Substitutions in a minibinder against 4-carboxymuconolactone decarboxylase

The target was a bacterial 4-carboxymuconolactone decarboxylase. Its site comprised a short loop with the helix ends flanking it, a nearby charged patch, and a long helix that becomes rich in alanine toward the C-terminus.

Target sequence: MSPDDTHADTYEAGLQLRREVLGHAHVERSLGQVTEFSRPIQELVTEYCWGAVWTREGLPRETRSLINLAMLTALNRTHELGVHVRGAINNGVSVQEIQEVLMQTAIYVGVPAALESFRVAERVITEMKAAAAEAAATDEATTASAPGETAATRA

Starting binder, 85 residues: SDDDAGLSPAERRANRRLRSLVLLARWGLEQEGGVPSPELAAILRVVLEMARNPVLREAYIRRKGETDESFDALYEAFKDAADRA

All structures and outcomes here were computed from models of the complex, and none was measured. Each step made one substitution in the best design so far.

Step 1 was I43L, in binder helix 2, where isoleucine lay against target K129, A132 and A133. The variant was predicted to be a much stronger binder than the start and was carried forward. Leucine kept both alanine contacts but left K129. Among other shifts, binder W27 gained a hydrogen bond to target T126, and binder R17 lost its salt bridge to target D139. Leucine, unbranched at the beta carbon, may suit both its own helix and the flat alanine surface better.

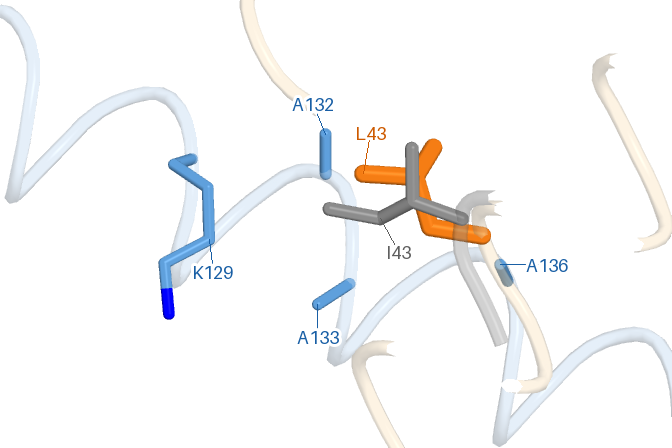
I43L with target K129, A132, A133 and A136, showing the old side chain in gray, the new one in orange and target residues in blue. Dashes in these pictures mark polar contacts in a single prediction; some don't hold up in repeat predictions, and the text doesn't count them.

Step 2 was W27Y, in helix 1. Tryptophan touched target V95, E122, I125 and K129 and hydrogen bonded to T126. Predicted binding held about steady, and W27 stayed. Tyrosine kept the hydrogen bond and traded contact with E122 for packing against T126, suggesting that a smaller aromatic with a polar group could do similar work in this design.

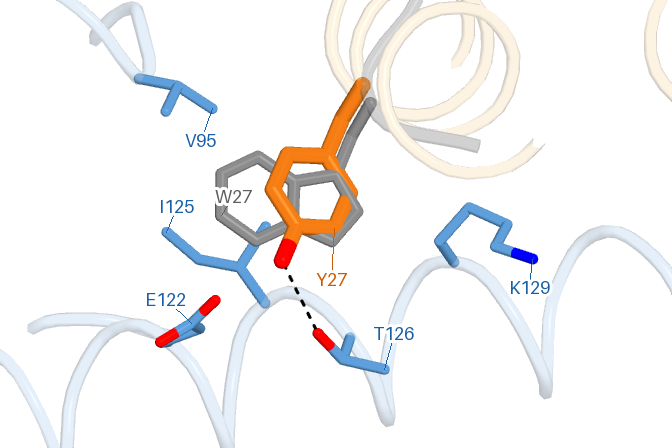
W27Y with target V95, E122, I125, T126 and K129.

Step 3 was K64R, in helix 3, where lysine donated a hydrogen bond to the backbone of target G92. The models indicated that this substitution would probably improve binding, and it joined the best design so far. Arginine kept the bond and also lay against target S94. Binder R16 and R19 gained packing with target N91 and G92 respectively, while binder W27 left target K129. The broader side chain may have helped settle the binder along the loop.

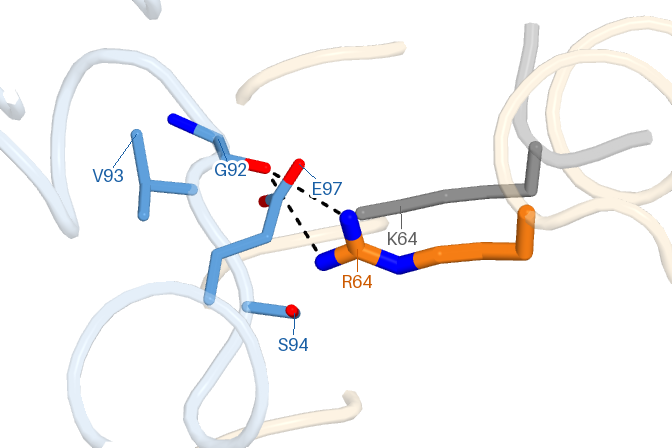
K64R with target G92, V93, S94 and E97.

Step 4 repeated W27Y, now with R64 present. Tryptophan touched target V95, E122 and I125 and hydrogen bonded to T126. Following the substitution, the modelled complex was less stable, so W27 remained. Tyrosine made the same contacts as in step 2, but the packing recently gained by binder R16 and R19 disappeared. The cost of the smaller ring apparently depended on how the rest of helix 1 was seated.

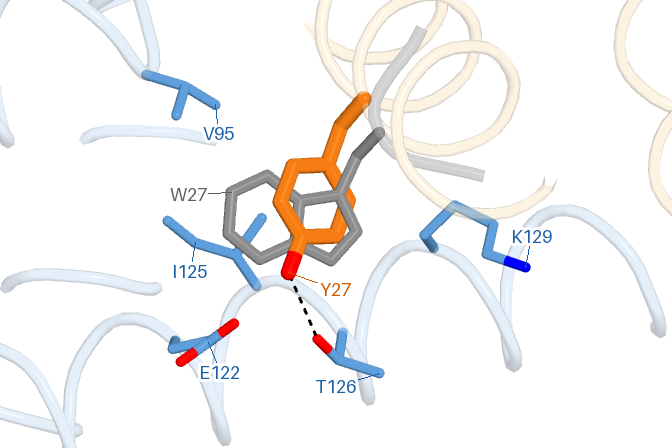
W27Y in the R64 design, with target V95, E122, I125, T126 and K129.

Step 5 was R64Y, replacing the arginine that bonded to the target G92 backbone and rested on S94. When it was introduced, predicted binding was about unchanged, and R64 stayed. Tyrosine only grazed G92. Binder R19 lost a salt bridge to target E62, while binder L23, L24 and W27 picked up packing. These shifts may have offset one another, and arginine's particular contacts did not seem indispensable.

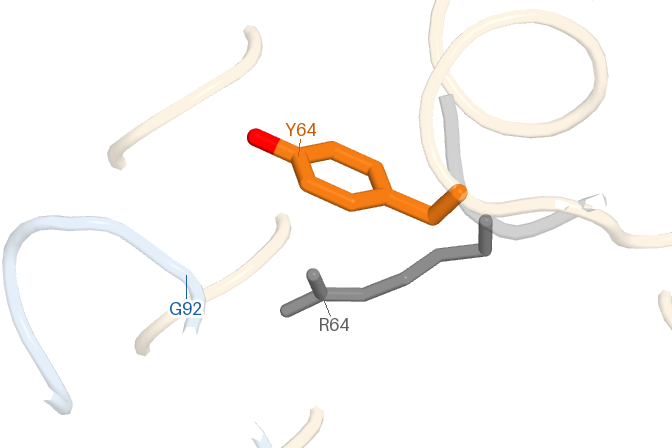
R64Y with target G92, the old binder laid onto the new pose.

Step 6 was S20G, in helix 1. Serine sat against target I89 and hydrogen bonded to its backbone. Here predicted binding got much worse, and the substitution was dropped. No reliable arrangement of the complex emerged, so new contacts could not be read. Glycine has no hydroxyl and tends to loosen helices, and either effect could have cost the binder an anchor.

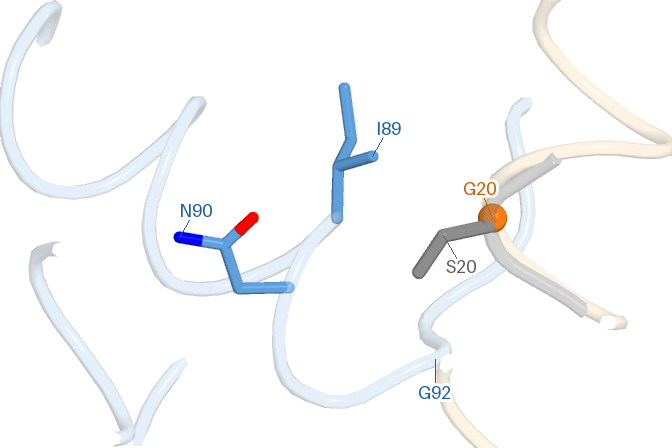
S20G laid onto the earlier design's pose, with target I89, N90 and G92.

Step 7 was L23S, in helix 1, where leucine contacted target I89, S94 and V95. The variant was predicted to be a stronger binder and became the best design so far. Serine only brushed target V93, S94 and V95. However, binder L24 now reached target I89, binder W27 regained target K129, and binder R64 formed a salt bridge with target E97. Less bulk facing the loop probably let these other side chains fit more closely.

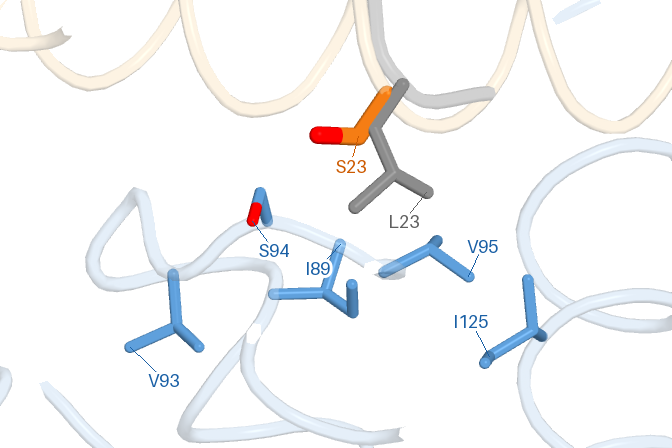
L23S with target I89, V93, S94, V95 and I125.

Step 8 was E39Y, near the start of helix 2. Glutamate lay against target A133 and A137, close to the like charge of E134. Predicted binding deteriorated, and E39 was retained. Tyrosine kept both alanine contacts and removed the charge pairing, but binder R19 and R64 lost their hydrogen bonds to target G92. R64 bonded to target S94 instead. The ring may have disturbed the fit at the distant loop.

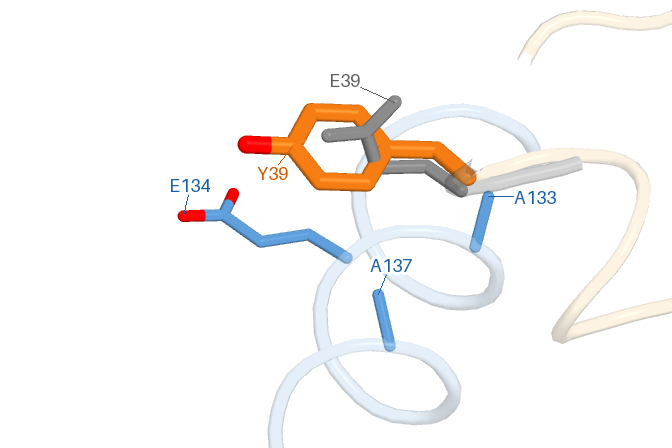
E39Y with target A133, E134 and A137.

Step 9 was R17D, in helix 1, where arginine no longer had a consistent target contact. The models suggested that this charge reversal would leave binding essentially untouched, and it was not adopted. Aspartate found no lasting partner either, which probably explains why the charge mattered little.

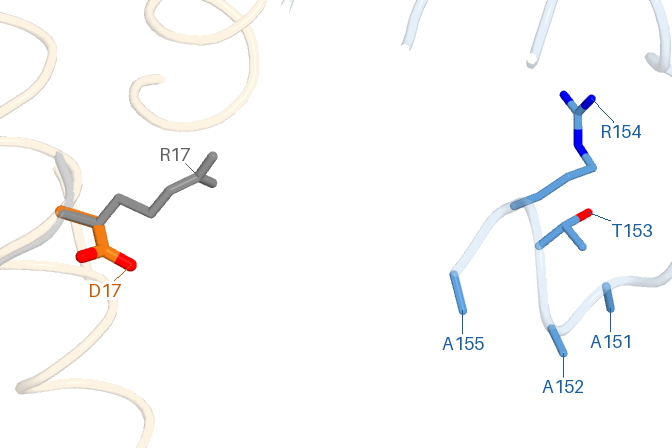
R17D with target A151, A152, T153, R154 and A155.

Step 10 was V46T, in helix 2, where valine made only glancing contact with target A136. Following the substitution, the modelled complex was about equally stable, and V46 stayed. Threonine lightly touched target A136 and A151. A polar side chain of similar shape seemed tolerable at this edge of the interface.

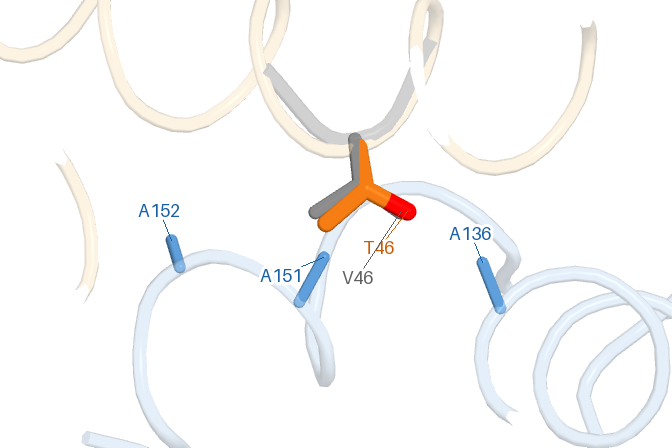
V46T with target A136, A151 and A152.

Step 11 was A42K, in helix 2, where alanine nestled against target A136, A137 and E140. When lysine was introduced, predicted binding declined, so A42 was kept. Lysine touched only A137 and formed no salt bridge with E140, while binder R45 lost its own bridge to that glutamate. A long side chain probably fitted poorly where the two helices came close.

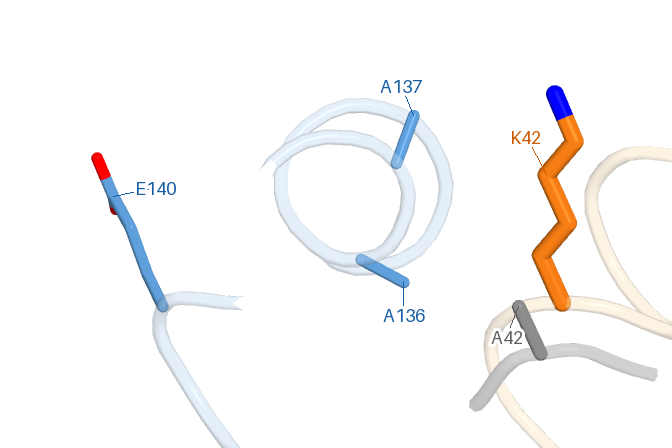
A42K with target A136, A137 and E140.

Step 12 was E39A, shortening the glutamate that touched target A133 and A137 near E134. With this substitution, predicted binding got much worse, and E39 remained. The models could not place the binder with confidence. Removing the like charge had again brought no benefit, perhaps because glutamate provided useful packing or because its charge stabilized the N-terminal end of helix 2.

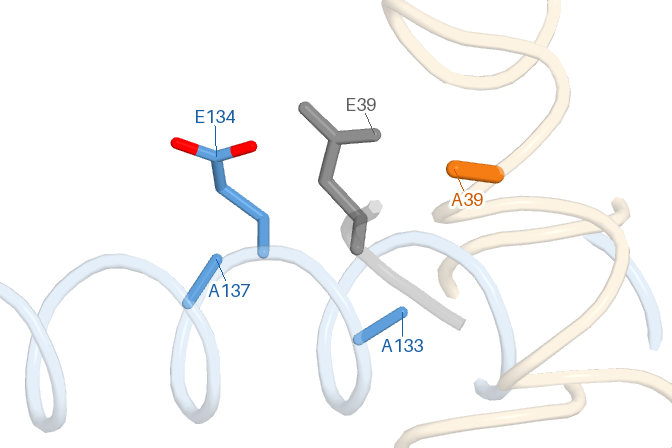
E39A laid onto the earlier design's pose, with target A133, E134 and A137.

Step 13 was L40E, in helix 2, where leucine only skimmed target K129 and A133. The variant was predicted to be a far weaker binder and was set aside. It had no dependable bound arrangement, and leucine's light contacts did not explain so large a loss. Leucine may support the binder's own helix packing, where a charge would be costly to bury.

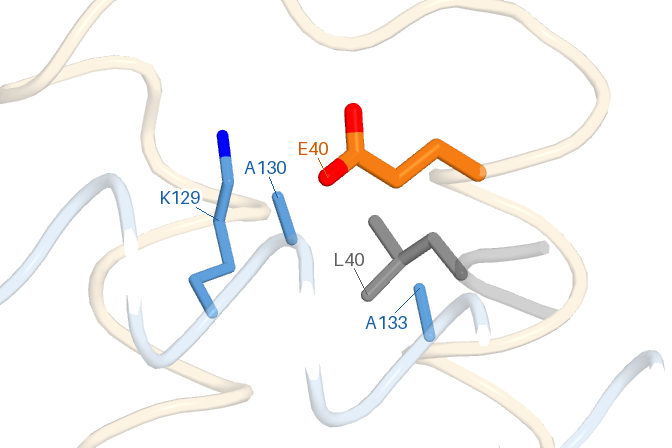
L40E with target K129, A130 and A133.

Step 14 was M50L, in helix 2, where methionine had no persistent contact with the target. Computed binding held roughly steady, and M50 stayed. Leucine also remained clear of the target, consistent with a conservative exchange outside the working interface.

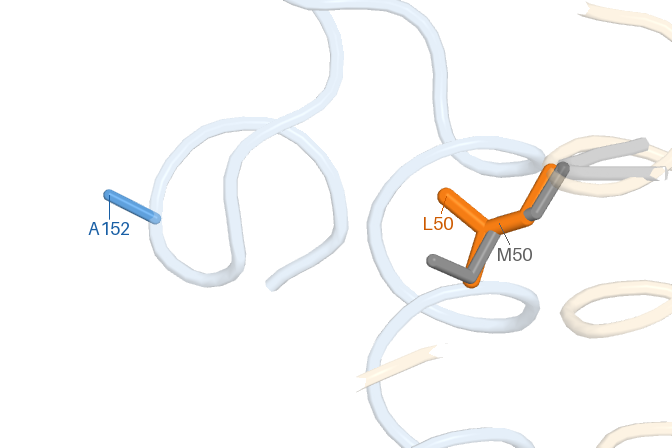
M50L with target A152.

Step 15 was E39W, again replacing the glutamate beside target A133, E134 and A137. The models indicated that binding would be severely compromised, and the substitution was discarded. Tryptophan lay against all of those residues, while binder R64 exchanged its bond to target G92 and packing on S94 for a hydrogen bond to S94. As with tyrosine, a ring here may have unsettled the loop contacts, though these changes did not explain the size of the loss.

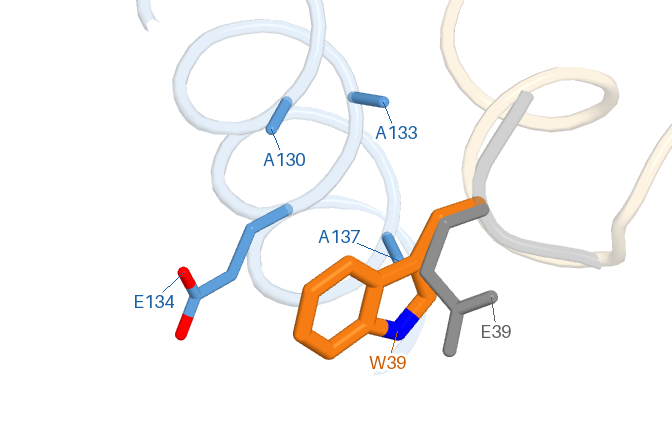
E39W with target A130, A133, E134 and A137.

Step 16 was A42W, at the alanine facing target A136, A137 and E140. Following the substitution, the predicted complex was less stable, and A42 was retained. Tryptophan kept those contacts, but the salt bridge from binder R45 to target E140 disappeared, as it had with lysine. Bulk at this position probably interfered with that pairing regardless of charge.

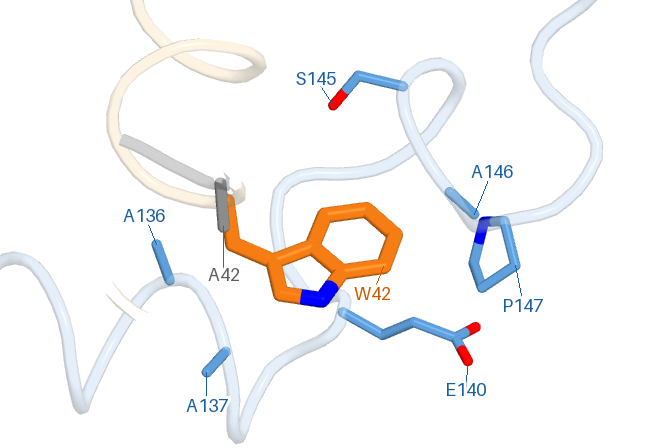
A42W with target A136, A137, E140, S145, A146 and P147.

The best design overall came from step 7 and carried I43L, K64R and L23S. It was predicted to bind far better than the start, with a confidently modelled interface.

Final binder: SDDDAGLSPAERRANRRLRSLVSLARWGLEQEGGVPSPELAALLRVVLEMARNPVLREAYIRRRGETDESFDALYEAFKDAADRA

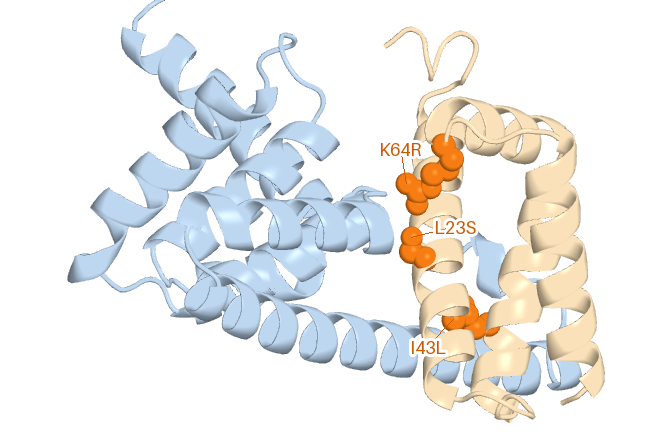
The final complex, with the target in pale blue, the binder in pale orange and the side chains from L23S, I43L and K64R as orange spheres.

Around the target's loop, the predictions favored polar side chains that could bond to its backbone, with binder S20 reaching target I89 and binder R19 and R64 reaching target G92. Arginines also met the acidic residues nearby, binder R19 and R63 pairing with target E62 and binder R64 with target E97, although tyrosine had matched arginine at position 64 before L23S. Serine was preferred to leucine at binder position 23. Nonpolar packing came from binder L24 on target I89, M128 and K129, and from the large ring of binder W27 across target V95 and I125, with a hydrogen bond to T126.

Along the target's alanine-rich helix, the predictions favored a close fit from binder helix 2, with leucine at 43, a small alanine at 42, and R45 free to pair with target E140. They also favored keeping binder E39 despite its acidic neighbor, and L40 despite its slight contact. They disfavored glycine at binder position 20, alanine or aromatic rings at 39, glutamate at 40 and bulk at 42, while the substitutions tried at 17, 46 and 50 made little predicted difference.